# A minibinder against a YdhG-like domain-containing protein

The target was a YdhG-like domain-containing protein from unclassified Microbacteriaceae.

Target sequence: MPKPTPESVDAYLAGLDAPHRELMSAILDFALTEFPGTTTTIAWKKPHVKLGSEYVLGLEALTHHLFFHPFSEKIITDFASRLTEYKTGKRSIQIPLGWEFDSELMRDILSARIAQVG

Starting binder sequence: HNLTEKELDMRDAEIALMLIDDKIGQAKAEIAELRKNHPGMSEAEILAEVYDDNGLDSLADLMKTVIRVHRKYN

Predicted structure:
């Protein structure tokens, strides 16, 4: 049975357990605060951060982590030396639930993605 | 000049394909890792773990976008 599309990012977050919700909320709040002009939306049943029509960040709550998706292979390769403790894919980073929020890493990744689309 | 509706739709299809590619690539890498590091797992157990770890249930939603955009313009 396909899952219903959340009505909003807040609805998506409300459906999560506390560890997932708290971490994802912190990431989304950071993005909106640090990068004025960004918005959040649901796409493909999951939260995304956008700048105008451009996708900046995709997030997904999975059983043991969040997928953090900056939509850029170049960002993953450019940040490789700072991502050694993370499991990464081609264009994604797995953020563990016990992650201590690294605001400098987050700012630098999001800034790089925004520079690509702006 | 803002993007046209067609340009926005093509961008959505491109992003959806990117997400599909990433999920498939990560799933294949995890299958290989589980076979190597967990030789006692059955293939059914490996698939279940990979399915959950990579959120493969979302692939259908991503593909629907690609199909919708294709049908709209062709």

All structures and binding outcomes described here were predicted by computation, and none was measured.

## Along the binder's first helix

The first step introduced A16M, and the variant was predicted to bind far less strongly than the current lead, at this point the starting design. The binder's A16, in helix 1, had packed against target W44. Methionine kept that contact, but binder L19 came away from target W44 and F71, and binder D12 traded its hydrogen bond to target Y55 for packing on W44. The longer side chain probably disturbed the close fit around the tryptophan.

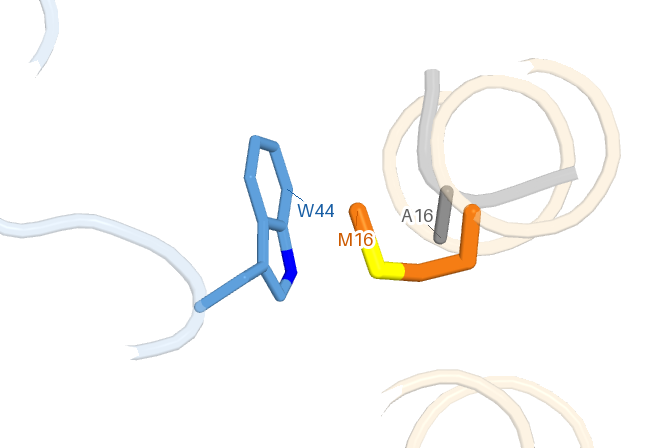
A16M beside target W44, with the old side chain in gray, the new one in orange and the target in blue. Here and below, any dashes link polar atoms that lie close in one sampled model; the text counts only contacts that most of the models share.

With E14K, predicted affinity stayed about level with that of the current lead. Neither glutamate nor lysine at this helix 1 position made steady contact with the target, which probably explained why reversing the charge mattered so little. The substitution was not kept.

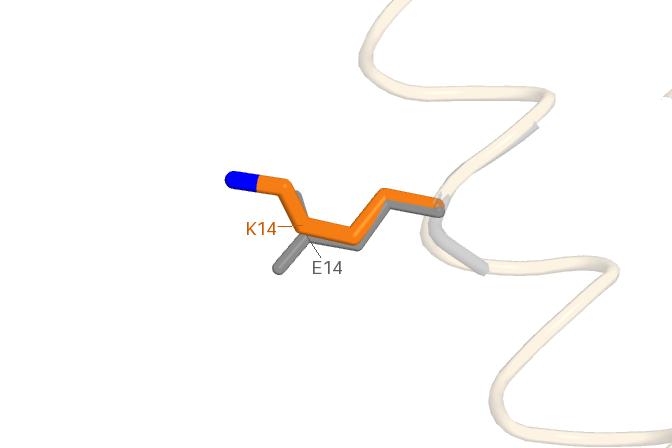
E14K, with no target residue near enough to be drawn.

D21E made the binder behave much as before in the binding prediction. Both acids formed salt bridges with target K90 and R91, whose long, flexible side chains could presumably accommodate either length. Binder Q26 lost its packing on target G89, at no evident cost, and D21 remained.

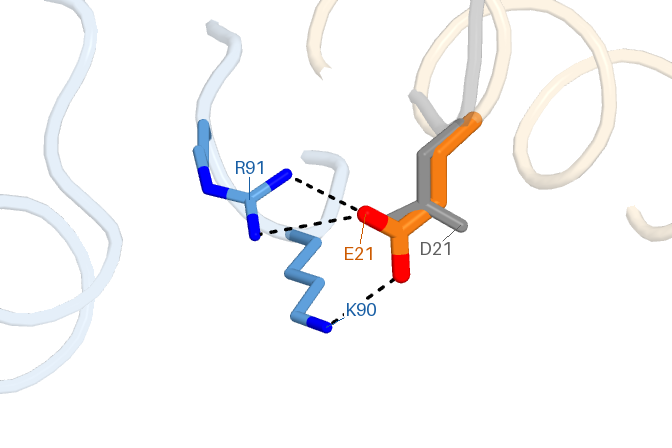
D21E with target K90 and R91.

The predicted effect of D12L on binding was roughly neutral. The binder's aspartate had hydrogen-bonded to target Y55, whereas leucine packed against both Y55 and W44. Nonpolar contact with these rings may have compensated for the lost bond, but the exchange was not carried forward.

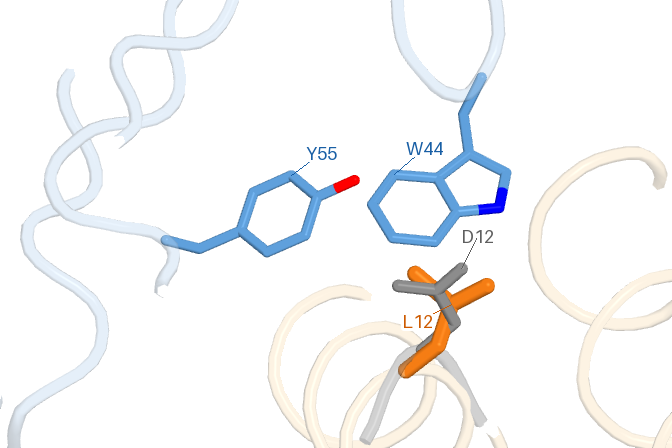
D12L with target W44 and Y55.

## The target's aromatic patch and the loop from K87 to S92

The L3F/D22R/L62P variant was predicted to bind much more weakly than the current lead. Binder L3, in a loop, had only grazed target S53, and binder L62, in helix 3, had packed on target W44. Binder D22 had packed on target H69 and R91, with a hydrogen bond to the former and a salt bridge to the latter. The variant could not be placed reliably on the target. Arginine might have repelled R91 and proline might have distorted helix 3, but the step did not separate these possibilities.

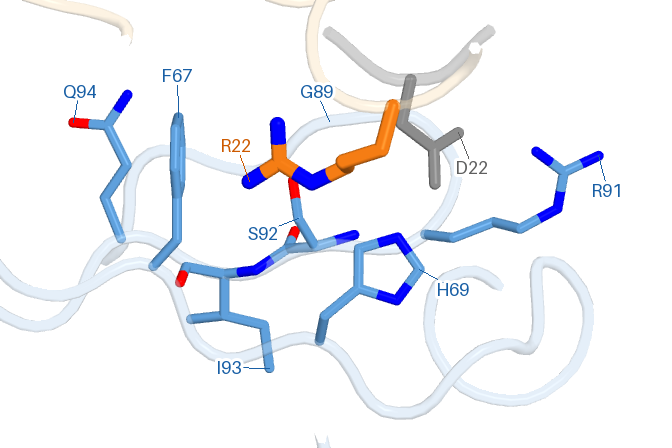
D22R, with the variant laid onto the earlier design's pose, near target F67, H69, R91 and S92.

For Q26W, predicted affinity rose, and the variant became the current lead. The glutamine in helix 1 had packed on target G89 and hydrogen-bonded to S92. Tryptophan preserved both interactions and extended the packing to target F67, K87, T88 and Q94. Its indole offers a broad face together with a hydrogen-bond donor, a combination that seemed to suit this partly polar surface. Nearby, binder D22 exchanged its salt bridge with target R91 for a hydrogen bond to S92.

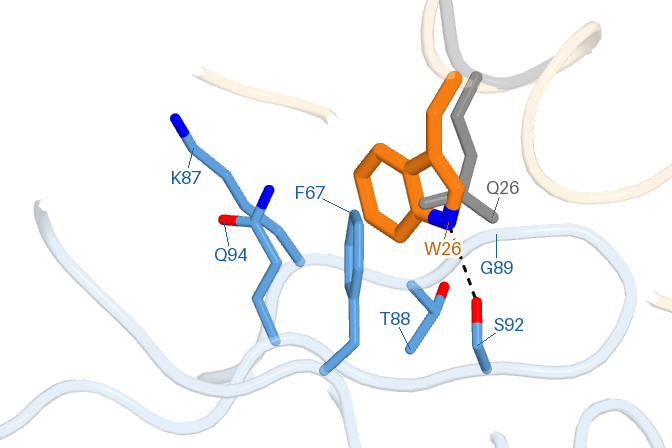
Q26W with target F67, K87, T88, G89, S92 and Q94.

A16L/M18I/D61Q made the modelled binding far worse, and the set was discarded. Binder L16 still packed on target W44, and I18 added target F71 to the methionine's contact with R91. In helix 3, however, Q61 lacked the aspartate's salt bridge to target K45 and only brushed that residue. Binder L19 also left target W44 and F71, and binder T65 lost its hydrogen bond to W44. The displacement of L19 recalled A16M and suggested crowding, although no single substitution could be blamed from this step.

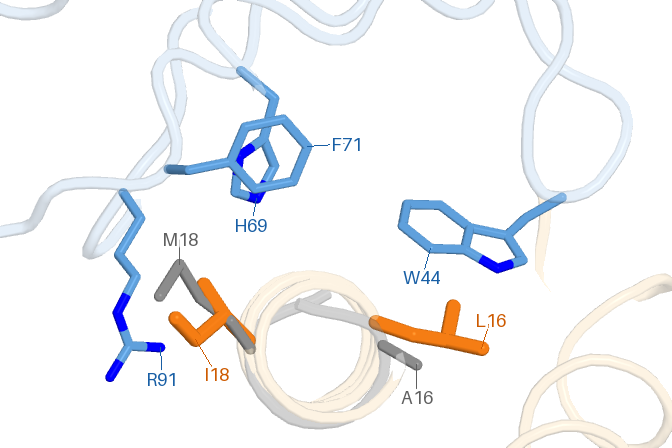
M18I and A16L with target W44, H69, F71 and R91.

The effect of D22Y, judged against the current lead, was a large reduction in predicted binding. The binder's aspartate had lain against target H69 and R91, hydrogen-bonding to S92 and to the backbone of R91. With tyrosine, no dependable arrangement of the complex emerged. A bulky, neutral ring was probably a poor replacement for a compact carboxylate against this polar loop.

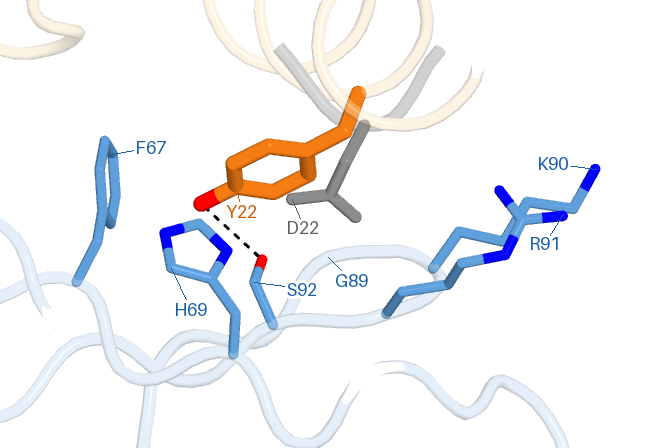
D22Y with target F67, H69, K90, R91 and S92.

The T65D variant was predicted to bind about as strongly as the current lead. From helix 3 of the binder, both threonine and aspartate packed on target W44 and hydrogen-bonded to it. Either side chain can offer an oxygen to the indole NH, which may explain their equivalence. Threonine was retained.

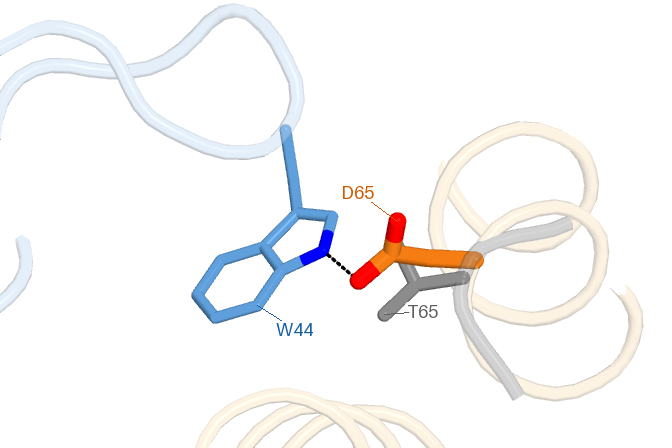
T65D beside target W44.

For R11H/I15S/D22L, predicted affinity fell steeply. Binder R11 had formed a salt bridge with target E54, I15 had packed among target W44, Y55 and F71, and D22 had hydrogen-bonded to the target loop. The variant had no trustworthy binding geometry. Each replacement removed the chemistry suited to its site (a dependable positive charge, a nonpolar side chain and a carboxylate, respectively), so any of them could have contributed.

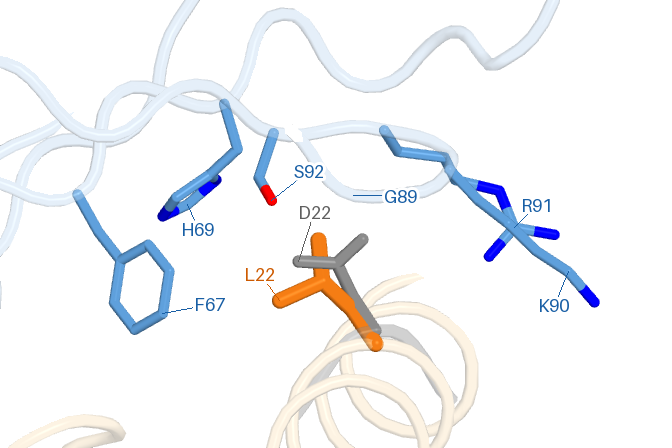
D22L with target F67, H69, K90, R91 and S92.

## Around target E60 and F67

K23E made the binder bind less well in the prediction and was set aside. The lysine in helix 1 had formed a salt bridge with target E60. Glutamate found another partner in target K46, but it also placed a negative charge close to E60, and binder D57 lost its salt bridge to target K3. The new pairing apparently did not make up for these changes.

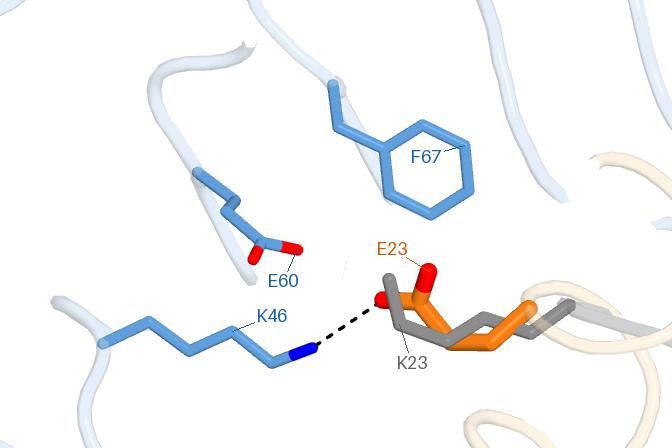
K23E with target K46, E60 and F67.

The predicted effect of N54Y was a reduction in binding. The asparagine, in the binder's helix 2, had made only glancing contact with target L62 and F67, while tyrosine packed against F67. The contacts did not explain the decline, and N54 stayed.

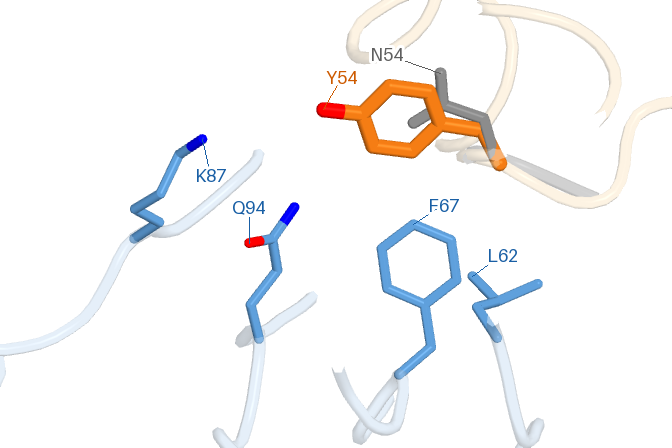
N54Y with target L62, F67, K87 and Q94.

The W26D variant was expected to bind less strongly than the current lead. Aspartate kept the packing on target G89 and the hydrogen bond to S92, and added a bond to the backbone of K90. It gave up the tryptophan's contacts with target F67, K87, T88 and Q94, and binder D21 lost its salt bridge to target R91. As glutamine had also bonded to S92, broad packing seemed the likeliest source of tryptophan's advantage, and W26 was kept.

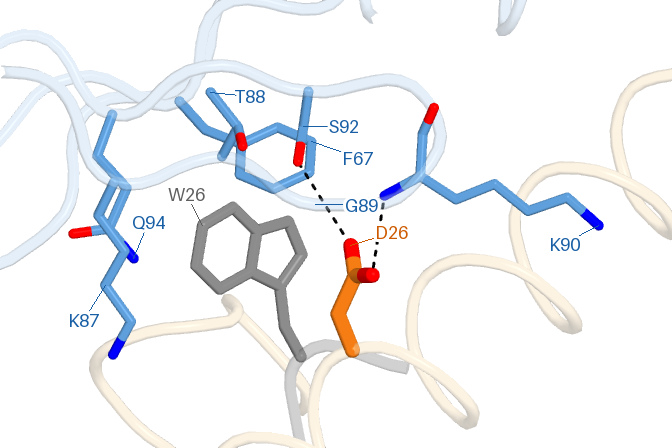
W26D with target F67, K87, T88, G89, K90, S92 and Q94.

With D12E/L19M/K23R, predicted affinity remained about level. Binder E12 packed on target W44 and Y55 and hydrogen-bonded to Y55, where the current lead's aspartate had hardly made contact. M19 held target W44 and F71 but not H69. R23 preserved the salt bridge to target E60 and packed on F67, though it came close to the like-charged K46. Gains and losses may have cancelled, and none of these substitutions was adopted.

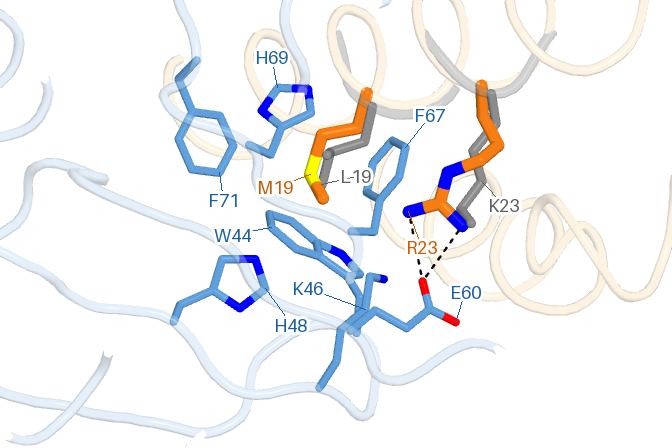
L19M and K23R with target W44, K46, H48, E60, F67, H69 and F71.

D22K/W26Y/G55M made predicted binding much worse. Binder D22 and W26 had both engaged the target loop and bonded to S92, while binder G55, itself in a loop, had lain at the fringe of target E60 and L62. No convincing complex was obtained. Lysine near target R91 was a plausible cause, since every variant lacking an acid at binder position 22 had fared similarly, but the smaller ring and the loss of a flexible glycine could also have mattered.

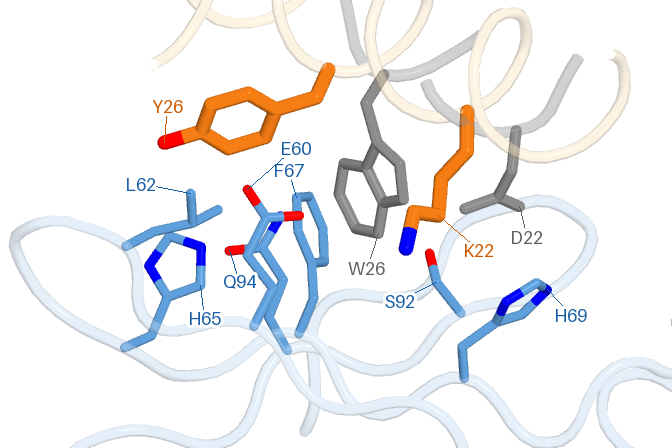
W26Y and D22K with target E60, L62, H65, F67, H69, S92 and Q94.

## Contacts with target W44, R91 and their neighbours

The effect of A16L alone was a reduction in predicted binding. Leucine packed on target W44 as alanine had, but binder T65 lost its hydrogen bond to that residue. Together with A16M, this suggested that larger side chains crowded the tryptophan, and alanine stayed. The decline was smaller than with A16L/M18I/D61Q, implying that one or both of the other substitutions had added to that loss.

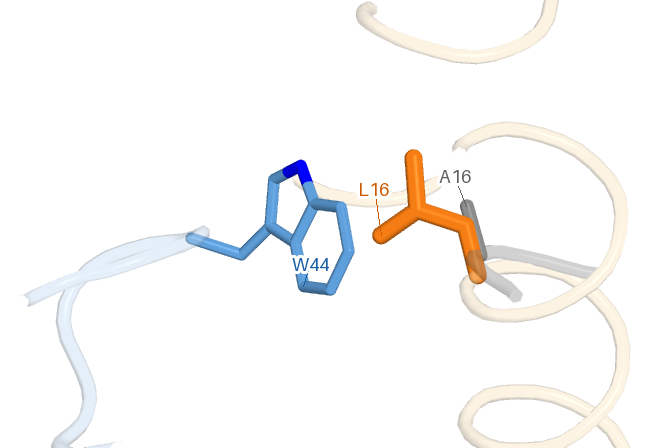
A16L beside target W44.

The D22E variant was predicted to bind more strongly than the current lead and replaced it. Aspartate had hydrogen-bonded to target S92 and the backbone of R91. Glutamate bonded to the backbone of K90, R91 and S92 as well as the S92 side chain, formed a salt bridge with R91, and extended its packing to F67, K90 and S92. The extra methylene probably let the carboxylate settle more fully against the loop's backbone NH groups. Binder L19 gained contact with target F67 as W26 lost it.

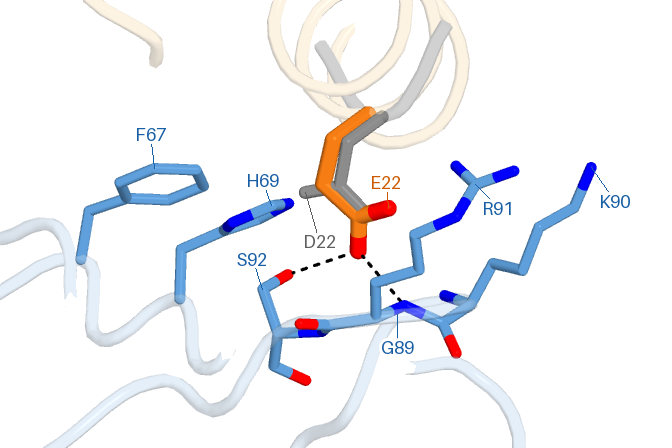
D22E with target F67, H69, G89, K90, R91 and S92.

For L19Y/E49K/L62Y, predicted affinity rose, and all the substitutions were carried forward. Binder Y19 kept the leucine's packing on target W44, F67, H69 and F71 and reached H48, with which it also formed a hydrogen bond. Binder Y62 stayed against target W44 and added a hydrogen bond to K46. Position 49, in the binder's helix 2, made no steady contact before or after. The tyrosines plausibly helped by combining ring packing with a polar tip, but no substitution here was tested alone.

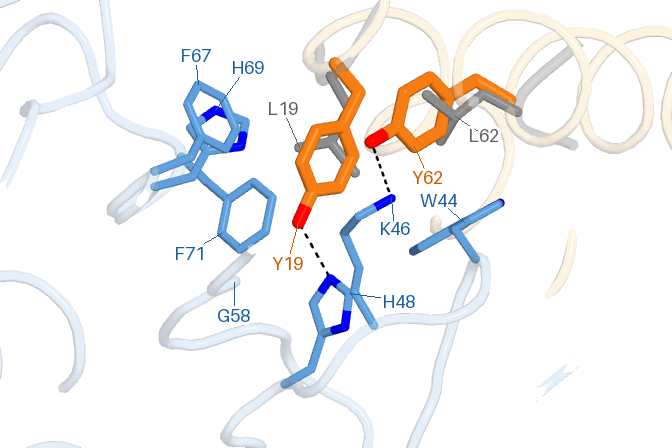
L19Y and L62Y with target W44, K46, H48, G58, F67, H69 and F71.

## The whole interface

The best design overall carried L19Y/D22E/Q26W/E49K/L62Y. It was predicted to bind far better than the starting design, with a confidently modelled interface.

Final binder sequence: HNLTEKELDMRDAEIALMYIDEKIGWAKAEIAELRKNHPGMSEAEILAKVYDDNGLDSLADYMKTVIRVHRKYN

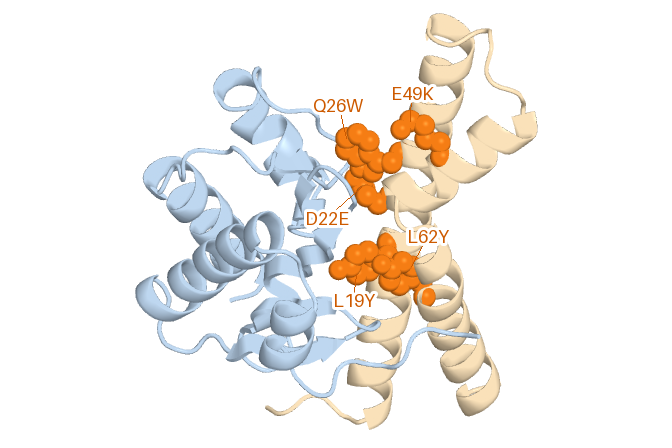
The final complex, with the target in pale blue, the binder in pale orange and the side chains that differ from the start as orange spheres.

The predictions favored a binder whose first helix spanned the target's aromatic patch and the loop from K87 to S92. Against the loop, they favored an acid at binder position 22, glutamate over aspartate, and a broad tryptophan at 26. Either acid served at binder position 21, opposite target K90 and R91.

Over target W44 and its neighbours, the preferred design placed nonpolar I15 and M18 and tyrosines at 19 and 62, the latter pair supported only as part of a combined change. Binder position 16 did best as a small alanine, while 12 and 65 tolerated alternatives that maintained contact. A positive side chain was favored at binder position 23, facing target E60, and salt bridges from binder R11, D57 and D61 to target E54, K3 and K45 completed the interface.

The predictions weighed against added bulk at binder position 16, loss of the acid at 22, a negative charge at 23, aspartate at 26 and tyrosine at 54.